Varying an antibody Fv against a Micrococcaceae cupin domain protein

The target was a cupin domain protein from Micrococcaceae, possibly one domain of it: MHLTIAELDQMVAQEWAKASASNNGRSAIAVLKDGRLRHTLITLLTGCKMNDHEKPESATLQVLRGTIVVSWGGESKTIEHGGLYVLPDAIHNVVAIEDSAFLLTSLAG

The starting binder was this antibody Fv: VH: QVQLQQSGAELVRPGASVTLSCKASGYIFTNSNMHWVKQTPVHGLEWIGTINAFTGGAAYNQKFKGKAILTAGKSSSTAYMELRSLTSEDSAVYYCTGPRDPIQYWGQGTLVTVSA VL: DVVMTQTPLSLPVSLGDQASISCRSSQSLDEVIAKLFLHWYLQKPGQSPNLLIYKASTLASGVPDRFSGSGSGTDFTLKISRVEAEDLGVYFCSQILRHRLTFGGGTKLEIK

Computed backbone of the complex, before any changes:
Amino acid sequence: MHLTIAELDQMVAQEWAKASASNNGRSAIAVLKDGRLRHTLITLLTGCKMNDHEKPESATLQVLRGTIVVSWGGESKTIEHGGLYVLPDAIHNVVAIEDSAFLLTSLAG
Amino acid sequence: QVQLQQSGAELVRPGASVTLSCKASGYIFTNSNMHWVKQTPVHGLEWIGTINAFTGGAAYNQKFKGKAILTAGKSSSTAYMELRSLTSEDSAVYYCTGPRDPIQYWGQGTLVTVSA
Amino acid sequence: DVVMTQTPLSLPVSLGDQASISCRSSQSLDEVIAKLFLHWYLQKPGQSPNLLIYKASTLASGVPDRFSGSGSGTDFTLKISRVEAEDLGVYFCSQILRHRLTFGGGTKLEIK
């Protein structure tokens, strides 16, 4: 499967619209499910939080649009447009400080 | 360096409409939202709405739904606010502000005076 | 929607006094969100608002350390340990939740 830049931007716009309609200001759509590998496009509105419950085995976040803050155990990291972050081996949360879209790459179950 | 340059003061009659502009420079316009804020002595600072410069979608304070229409020109890096059906209560200074939290860049303000 | 209530609305002081300004939200917010998006601005006469404190307690660049911010949950406070003439103006707190930017009603710091 190949998504062009235009197609990805269209997905981002559609997911932001869904996030705007949701109670928690978040929307997610699977871009890839292949065996254990997952690519998930997540949108999160300014001032909304996504709790990550348990640490994933291996996961990264890449910010496509906006800016997010990832926090864990008293630590935090701000990730701006284009930044790729390897998620900490700890329970963490994500807050959008701008309307954001990011790609979560992870291994399921 | 981030700059937000607003259009000039407006003197308008009741019932008319006006469009204010805010030209952004010093950052990638489509990467951040733009906020519009009204200031009067009576109400202080009031958030009008926020435009997502990437999608063109806007969120509004319920008080200003139908009064304000927010749009953005991506190629010109300019945000616009149309104020409709003006009354004396719309006389205010209007700011654009952003690009990202914490909000620290404000336009110079546009004075709108609605007078018969 | 969240309403931000500032007190007092007017705060007359003498130079050198300590000053304290309160900002309270109308509803309980998530603790992370409340602190992360609680900001303070100073608007001097004839100027646009200027960021003074962000994330409830972090001083913006160039802001002197006589300013401090504190608080959590619904209640936040800005303090000036020793008021100087350049501190006069109107102070605003702000909060963001789900796109919605809200401001306190303002506190005018003025000479007695």

HC and LC mark the antibody's heavy and light chains; residues without a chain label are the target's, and numbering is sequential along each chain. Every structure and outcome here was computed, with a predicted interface score standing in for an experiment.

The site combined a helical patch around W16 with strands and loops spanning L45 to K49, L64 to T67 and N93 to D99. Initially, HC F54 lay against W16, LC F37 covered V95 and I97, and LC D30 paired with K49. Each variant was compared with the template, the best design up to that point.

We began with HC S32K and HC N33K, which came out far behind in the prediction. HC N33 had hydrogen-bonded to D99, while HC S32 grazed E98. Lysines might seem suited to these acids, but the variant could not be placed reliably, perhaps because long side chains did not fit.

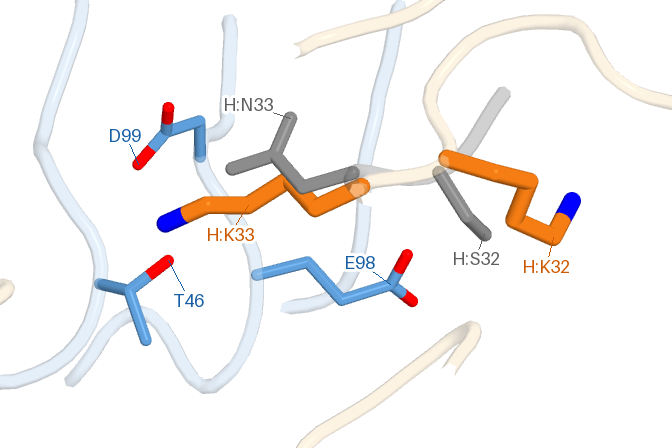
HC S32K and HC N33K overlaid on the template's pose near E98 and D99, with old side chains gray, new ones orange and target residues blue. Only one of the repeated predictions is pictured each time, with dashes for its possible hydrogen bonds; the text goes by what most predictions agree on, which may be fewer bonds.

HC T30S with HC R100K was inferior by the score. HC T30 had brushed R65, and HC R100 had rested against E98. Both replacements were conservative, yet no dependable pose emerged to explain the decline.

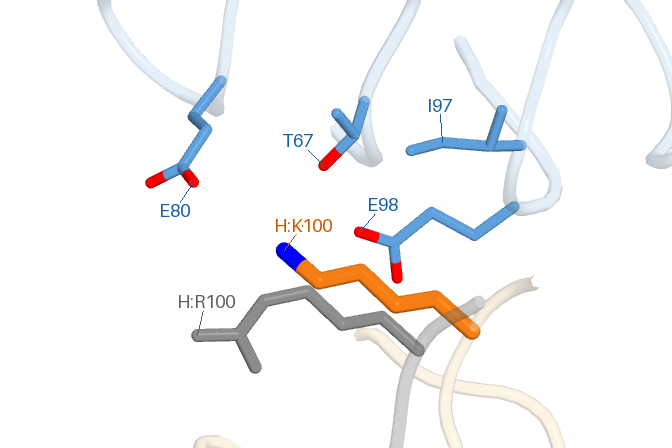
HC R100K beside E80, I97 and E98.

HC D101S with LC L97V was predicted to boost binding greatly, and both entered the template. The serine kept the contact with I97, added packing against E98 and hydrogen-bonded to it through its own backbone. Removing a negative charge beside E98 plausibly helped, although LC V97, which only skimmed G47, may have contributed.

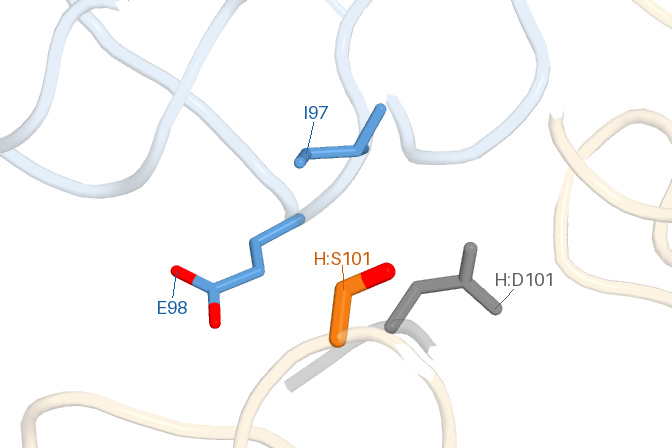
HC D101S beside I97 and E98.

Next came HC N31S and LC I33V, together predicted to be harmless but not adopted. HC 31 lost a hydrogen bond to R65, while LC 33 traded G47 for K49 and kept V95. A new bond from LC R98 to the N23 backbone may have compensated.

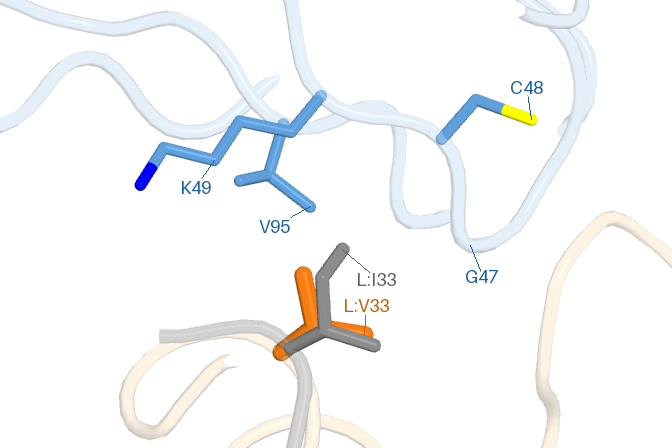
LC I33V among G47, K49 and V95.

A variant combining HC G57D, HC I103H, LC R98H and LC H99R came out ahead in the prediction and became the template. LC R99 retained the backbone bond to T46 and formed a salt bridge with D99, while LC H98 bonded to the backbones of N23 and G47. HC D57 hardly reached S20 and HC H103 had no stable contact, so the LC pair seemed the likelier cause, though it was not tested alone.

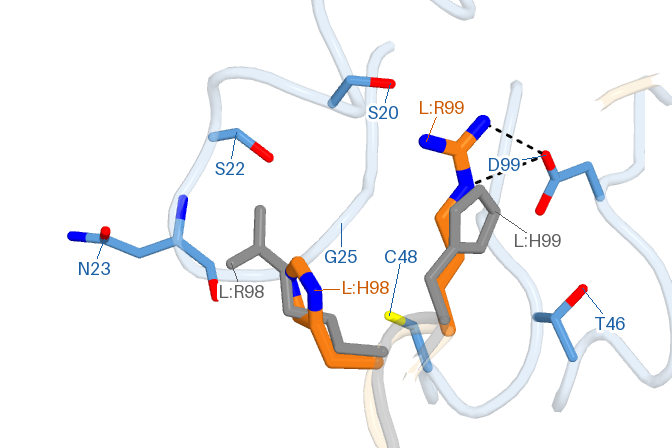
LC R98H and LC H99R near N23, T46, C48 and D99.

LC V32S with LC R99A was predicted to weaken binding sharply. The serine exchanged packing on N93 for a hydrogen bond to K49. The alanine preserved the T46 backbone bond but gave up the salt bridge and the packing on L45 and T46. HC hydrogen bonds to R65, E98 and D99 also disappeared, suggesting a wider disturbance.

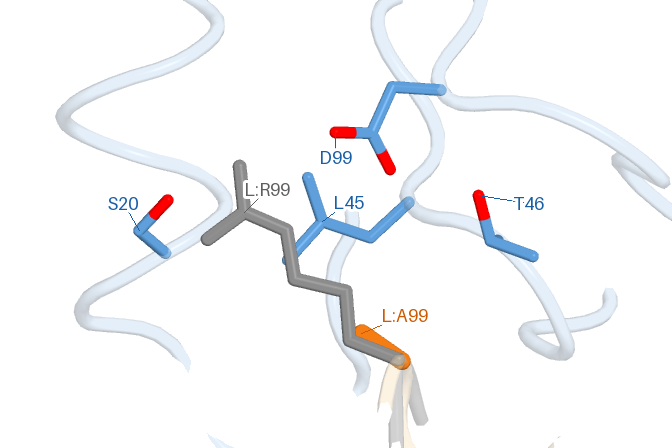
LC R99A near L45, T46 and D99.

HC N31D with LC F37M scored about level, leaving the template unchanged. The aspartate added hydrogen bonds to H81 and the G66 backbone; the methionine held G47 and I97 but lost V95. A gain and a loss may have cancelled, or neither mattered much.

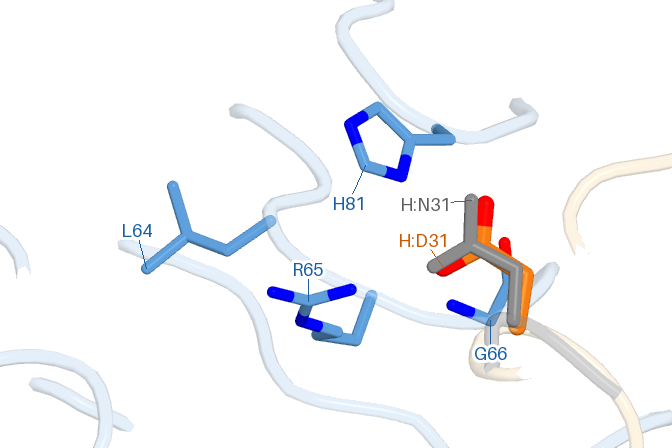
HC N31D beside G66 and H81.

LC D30Q with LC F37L was also predicted to be harmless, and was not carried forward. Glutamine replaced the K49 salt bridge with a hydrogen bond, suggesting that a neutral polar partner could serve. Leucine kept only I97, but LC V32 picked up V95.

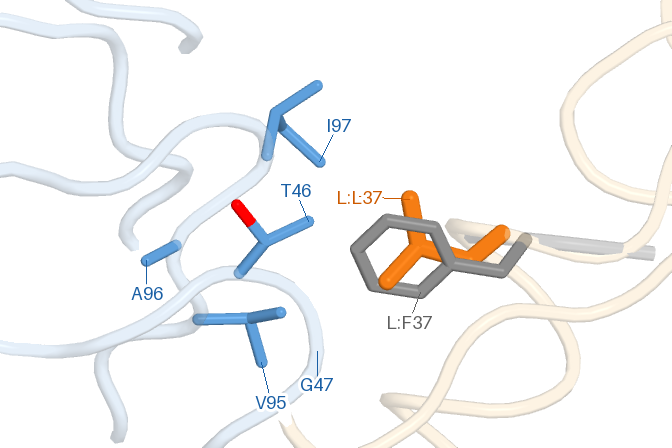
LC F37L near G47, V95 and I97.

Together, HC S101R, LC F37Y, LC I96V and LC R99F were far inferior by the score. The pose was too uncertain to read new contacts. Phenylalanine could not reproduce the salt bridge from LC R99, and larger residues around I97 may have caused crowding, but blame could not be apportioned.

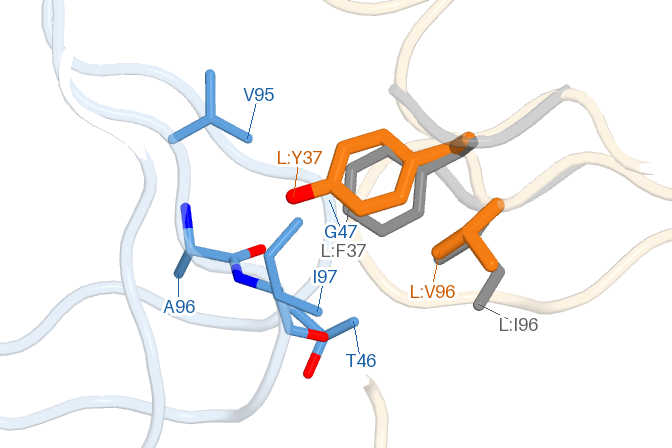
LC F37Y and LC I96V overlaid on the template's pose near G47, V95 and I97.

HC F54N, HC S101A, LC V32M and LC H98Y were jointly predicted to diminish binding. HC 54 kept W16 but lost D9 and R65, HC 101 left I97, and LC 98 lost N23 and C48. New packing by LC M32 on V69, S71 and V95 apparently did not make up the difference.

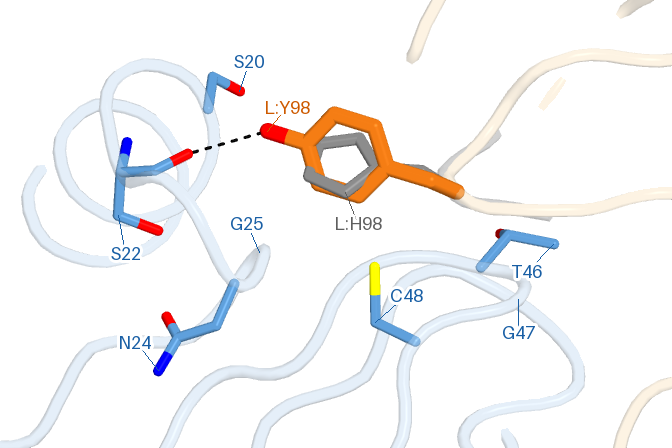
LC H98Y near N24, G47 and C48.

The variant with HC T30A, HC N31K, HC F54Y and LC F37I fell far behind in the prediction. The tyrosine kept the phenylalanine's partners, but the alanine lost the hydrogen bond to R65, and the isoleucine lost I97 and scarcely met G47 and V95. The lysine only grazed R65 and H81, possibly repelled by the arginine.

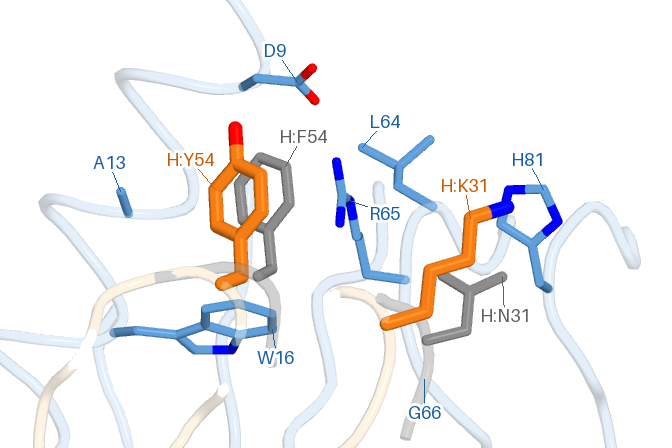
HC F54Y and HC N31K near W16, R65 and H81.

Pairing HC N31L with LC D30L was predicted to be very harmful. HC L31 packed against R65 and H81, and LC L30 still touched K49 but could not pair with its charge. LC H98 also lost its G47 backbone bond. Hydrophobic contact alone seemed a poor match for these polar neighbours.

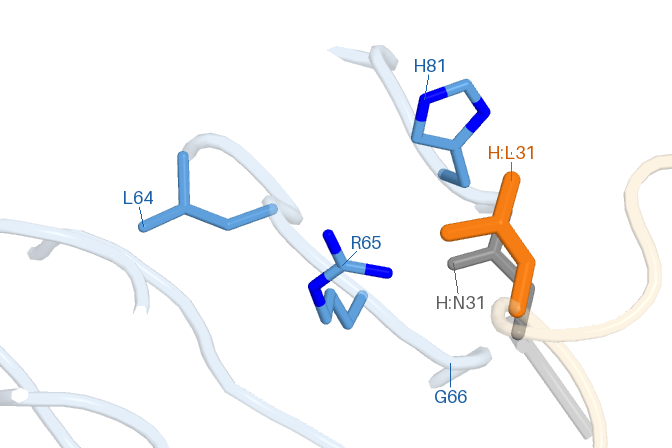
HC N31L beside R65 and H81.

With LC D30E and LC R99F, the design was far inferior by the score. Both original residues had made salt bridges, to K49 and D99 respectively. Glutamate kept its charge whereas phenylalanine had none, making the latter more suspect, but there was no trustworthy pose to check.

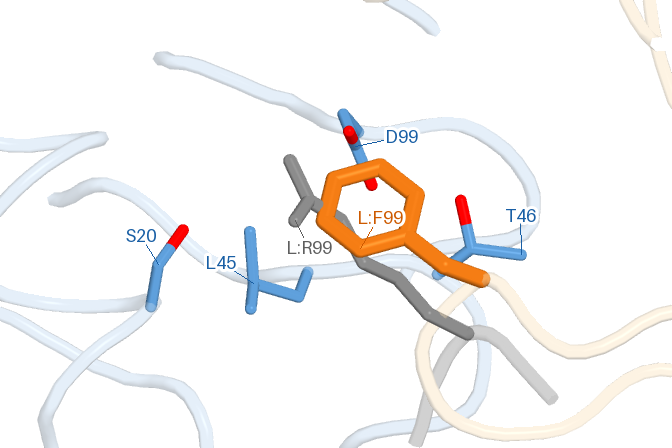
LC R99F near L45, T46 and D99.

HC N31Y with LC R99K was predicted to weaken binding greatly. The tyrosine lay against R65 and H81. The lysine, although positive, lost the D99 salt bridge and the packing on T46, hinting that arginine's reach and shape mattered. HC bonds to R65 and E98 were lost or rearranged too, which either replacement could have caused.

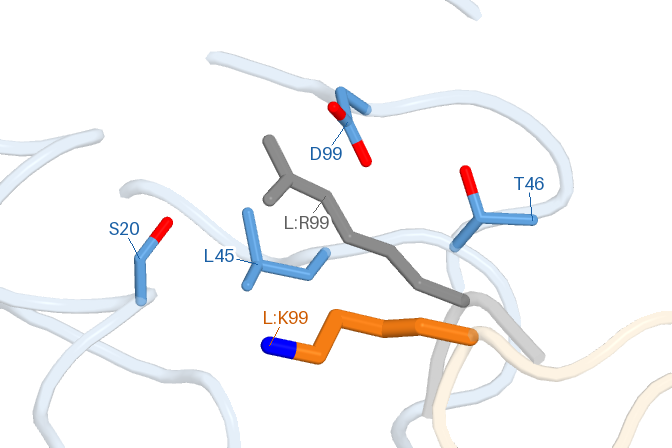
LC R99K near L45, T46 and D99.

HC S32R, HC N52H, HC F54S and HC R100A together came out far behind in the prediction. HC R32 gained a salt bridge to E98, but HC 100 lost one to E80 and HC 52 lost its bond to D99. HC S54 bonded to R65 without replacing the ring's packing on D9 and W16. The losses apparently outweighed the gains.

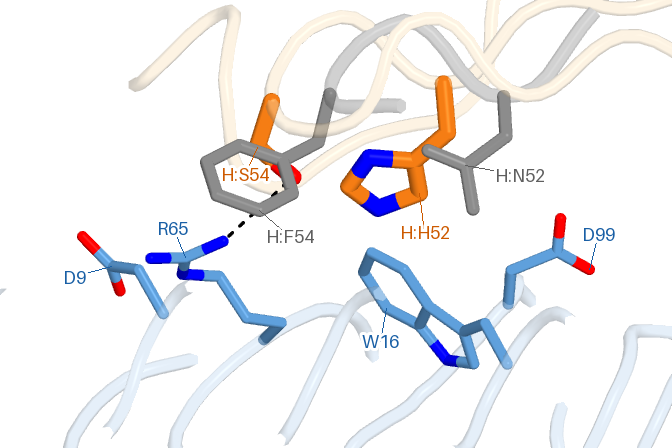
HC N52H and HC F54S near D9, W16, R65 and D99.

HC S32D with LC R99S was predicted to diminish binding severely. The aspartate put a negative charge close to E98, probably an unfavourable pairing. The serine bonded to the T46 backbone but no longer reached L45 or D99.

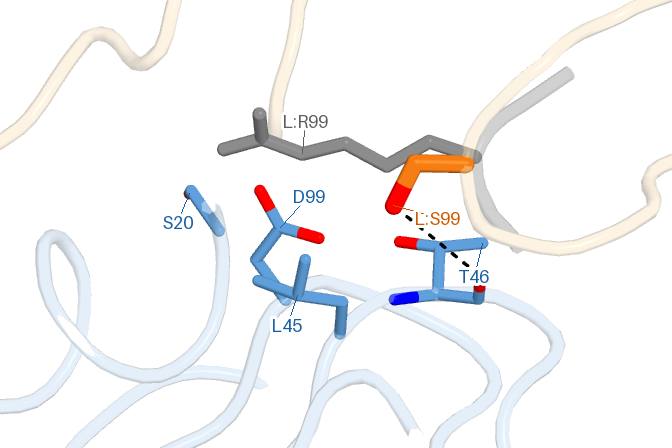
LC R99S near L45, T46 and D99.

HC N31Q with HC P102L was superior by the score, and both were kept. Glutamine retained H81, added packing on R65 and hydrogen-bonded to the G66 backbone. HC 102 had no lasting target contact before or after, yet neighbouring HC S101 shifted from I97 to T67 and E98. Either the longer amide or a loop freed of proline could have helped.

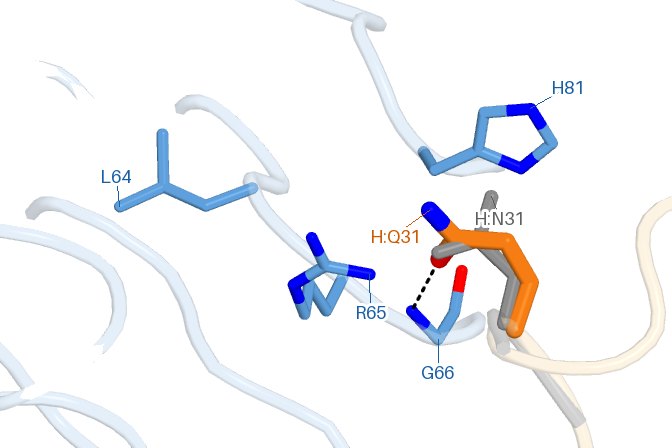
HC N31Q beside R65, G66 and H81.

That variant was the best overall, far ahead of the start in the prediction: VH: QVQLQQSGAELVRPGASVTLSCKASGYIFTQSNMHWVKQTPVHGLEWIGTINAFTGDAAYNQKFKGKAILTAGKSSSTAYMELRSLTSEDSAVYYCTGPRSLHQYWGQGTLVTVSA VL: DVVMTQTPLSLPVSLGDQASISCRSSQSLDEVIAKLFLHWYLQKPGQSPNLLIYKASTLASGVPDRFSGSGSGTDFTLKISRVEAEDLGVYFCSQIVHRRLTFGGGTKLEIK

It carried HC N31Q, HC G57D, HC D101S, HC P102L, HC I103H, LC L97V, LC R98H and LC H99R, and its interface was modelled with confidence.

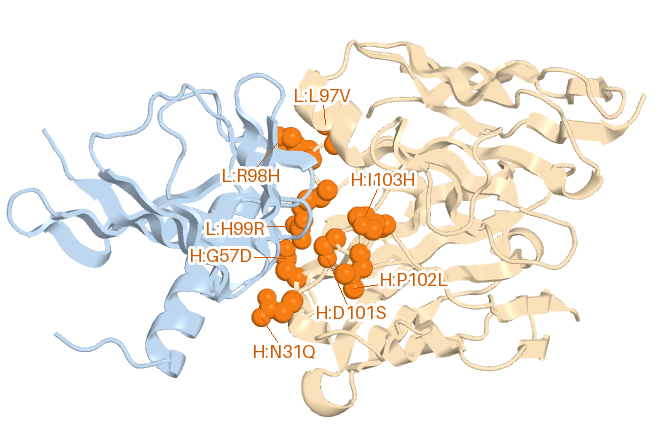
The final complex, with the target pale blue, the binder pale orange and side chains changed from the start as orange spheres.

So what did this target want? Replacements always came in groups, so single-position lessons remain inferences. The predictions favored arginine at LC 99, lying along L45 and T46, with LC H98 pairing with the G47 backbone. Every variant that removed this arginine fell far behind, although in the final model it bonded to S20 instead of D99, so the salt bridge may not be the whole reason.

Around E98 and D99, they favored small, neutral hydrogen-bonding residues: HC S32, HC N33, HC N52 and HC S101. They also favored glutamine at HC 31, an aromatic ring at HC 54 against W16, a polar partner for K49 at LC 30, and a hydrophobic residue reaching I97 at LC 37. They argued against acids beside E98, lysines at HC 31 to 33, and giving up established packing merely to gain a polar contact.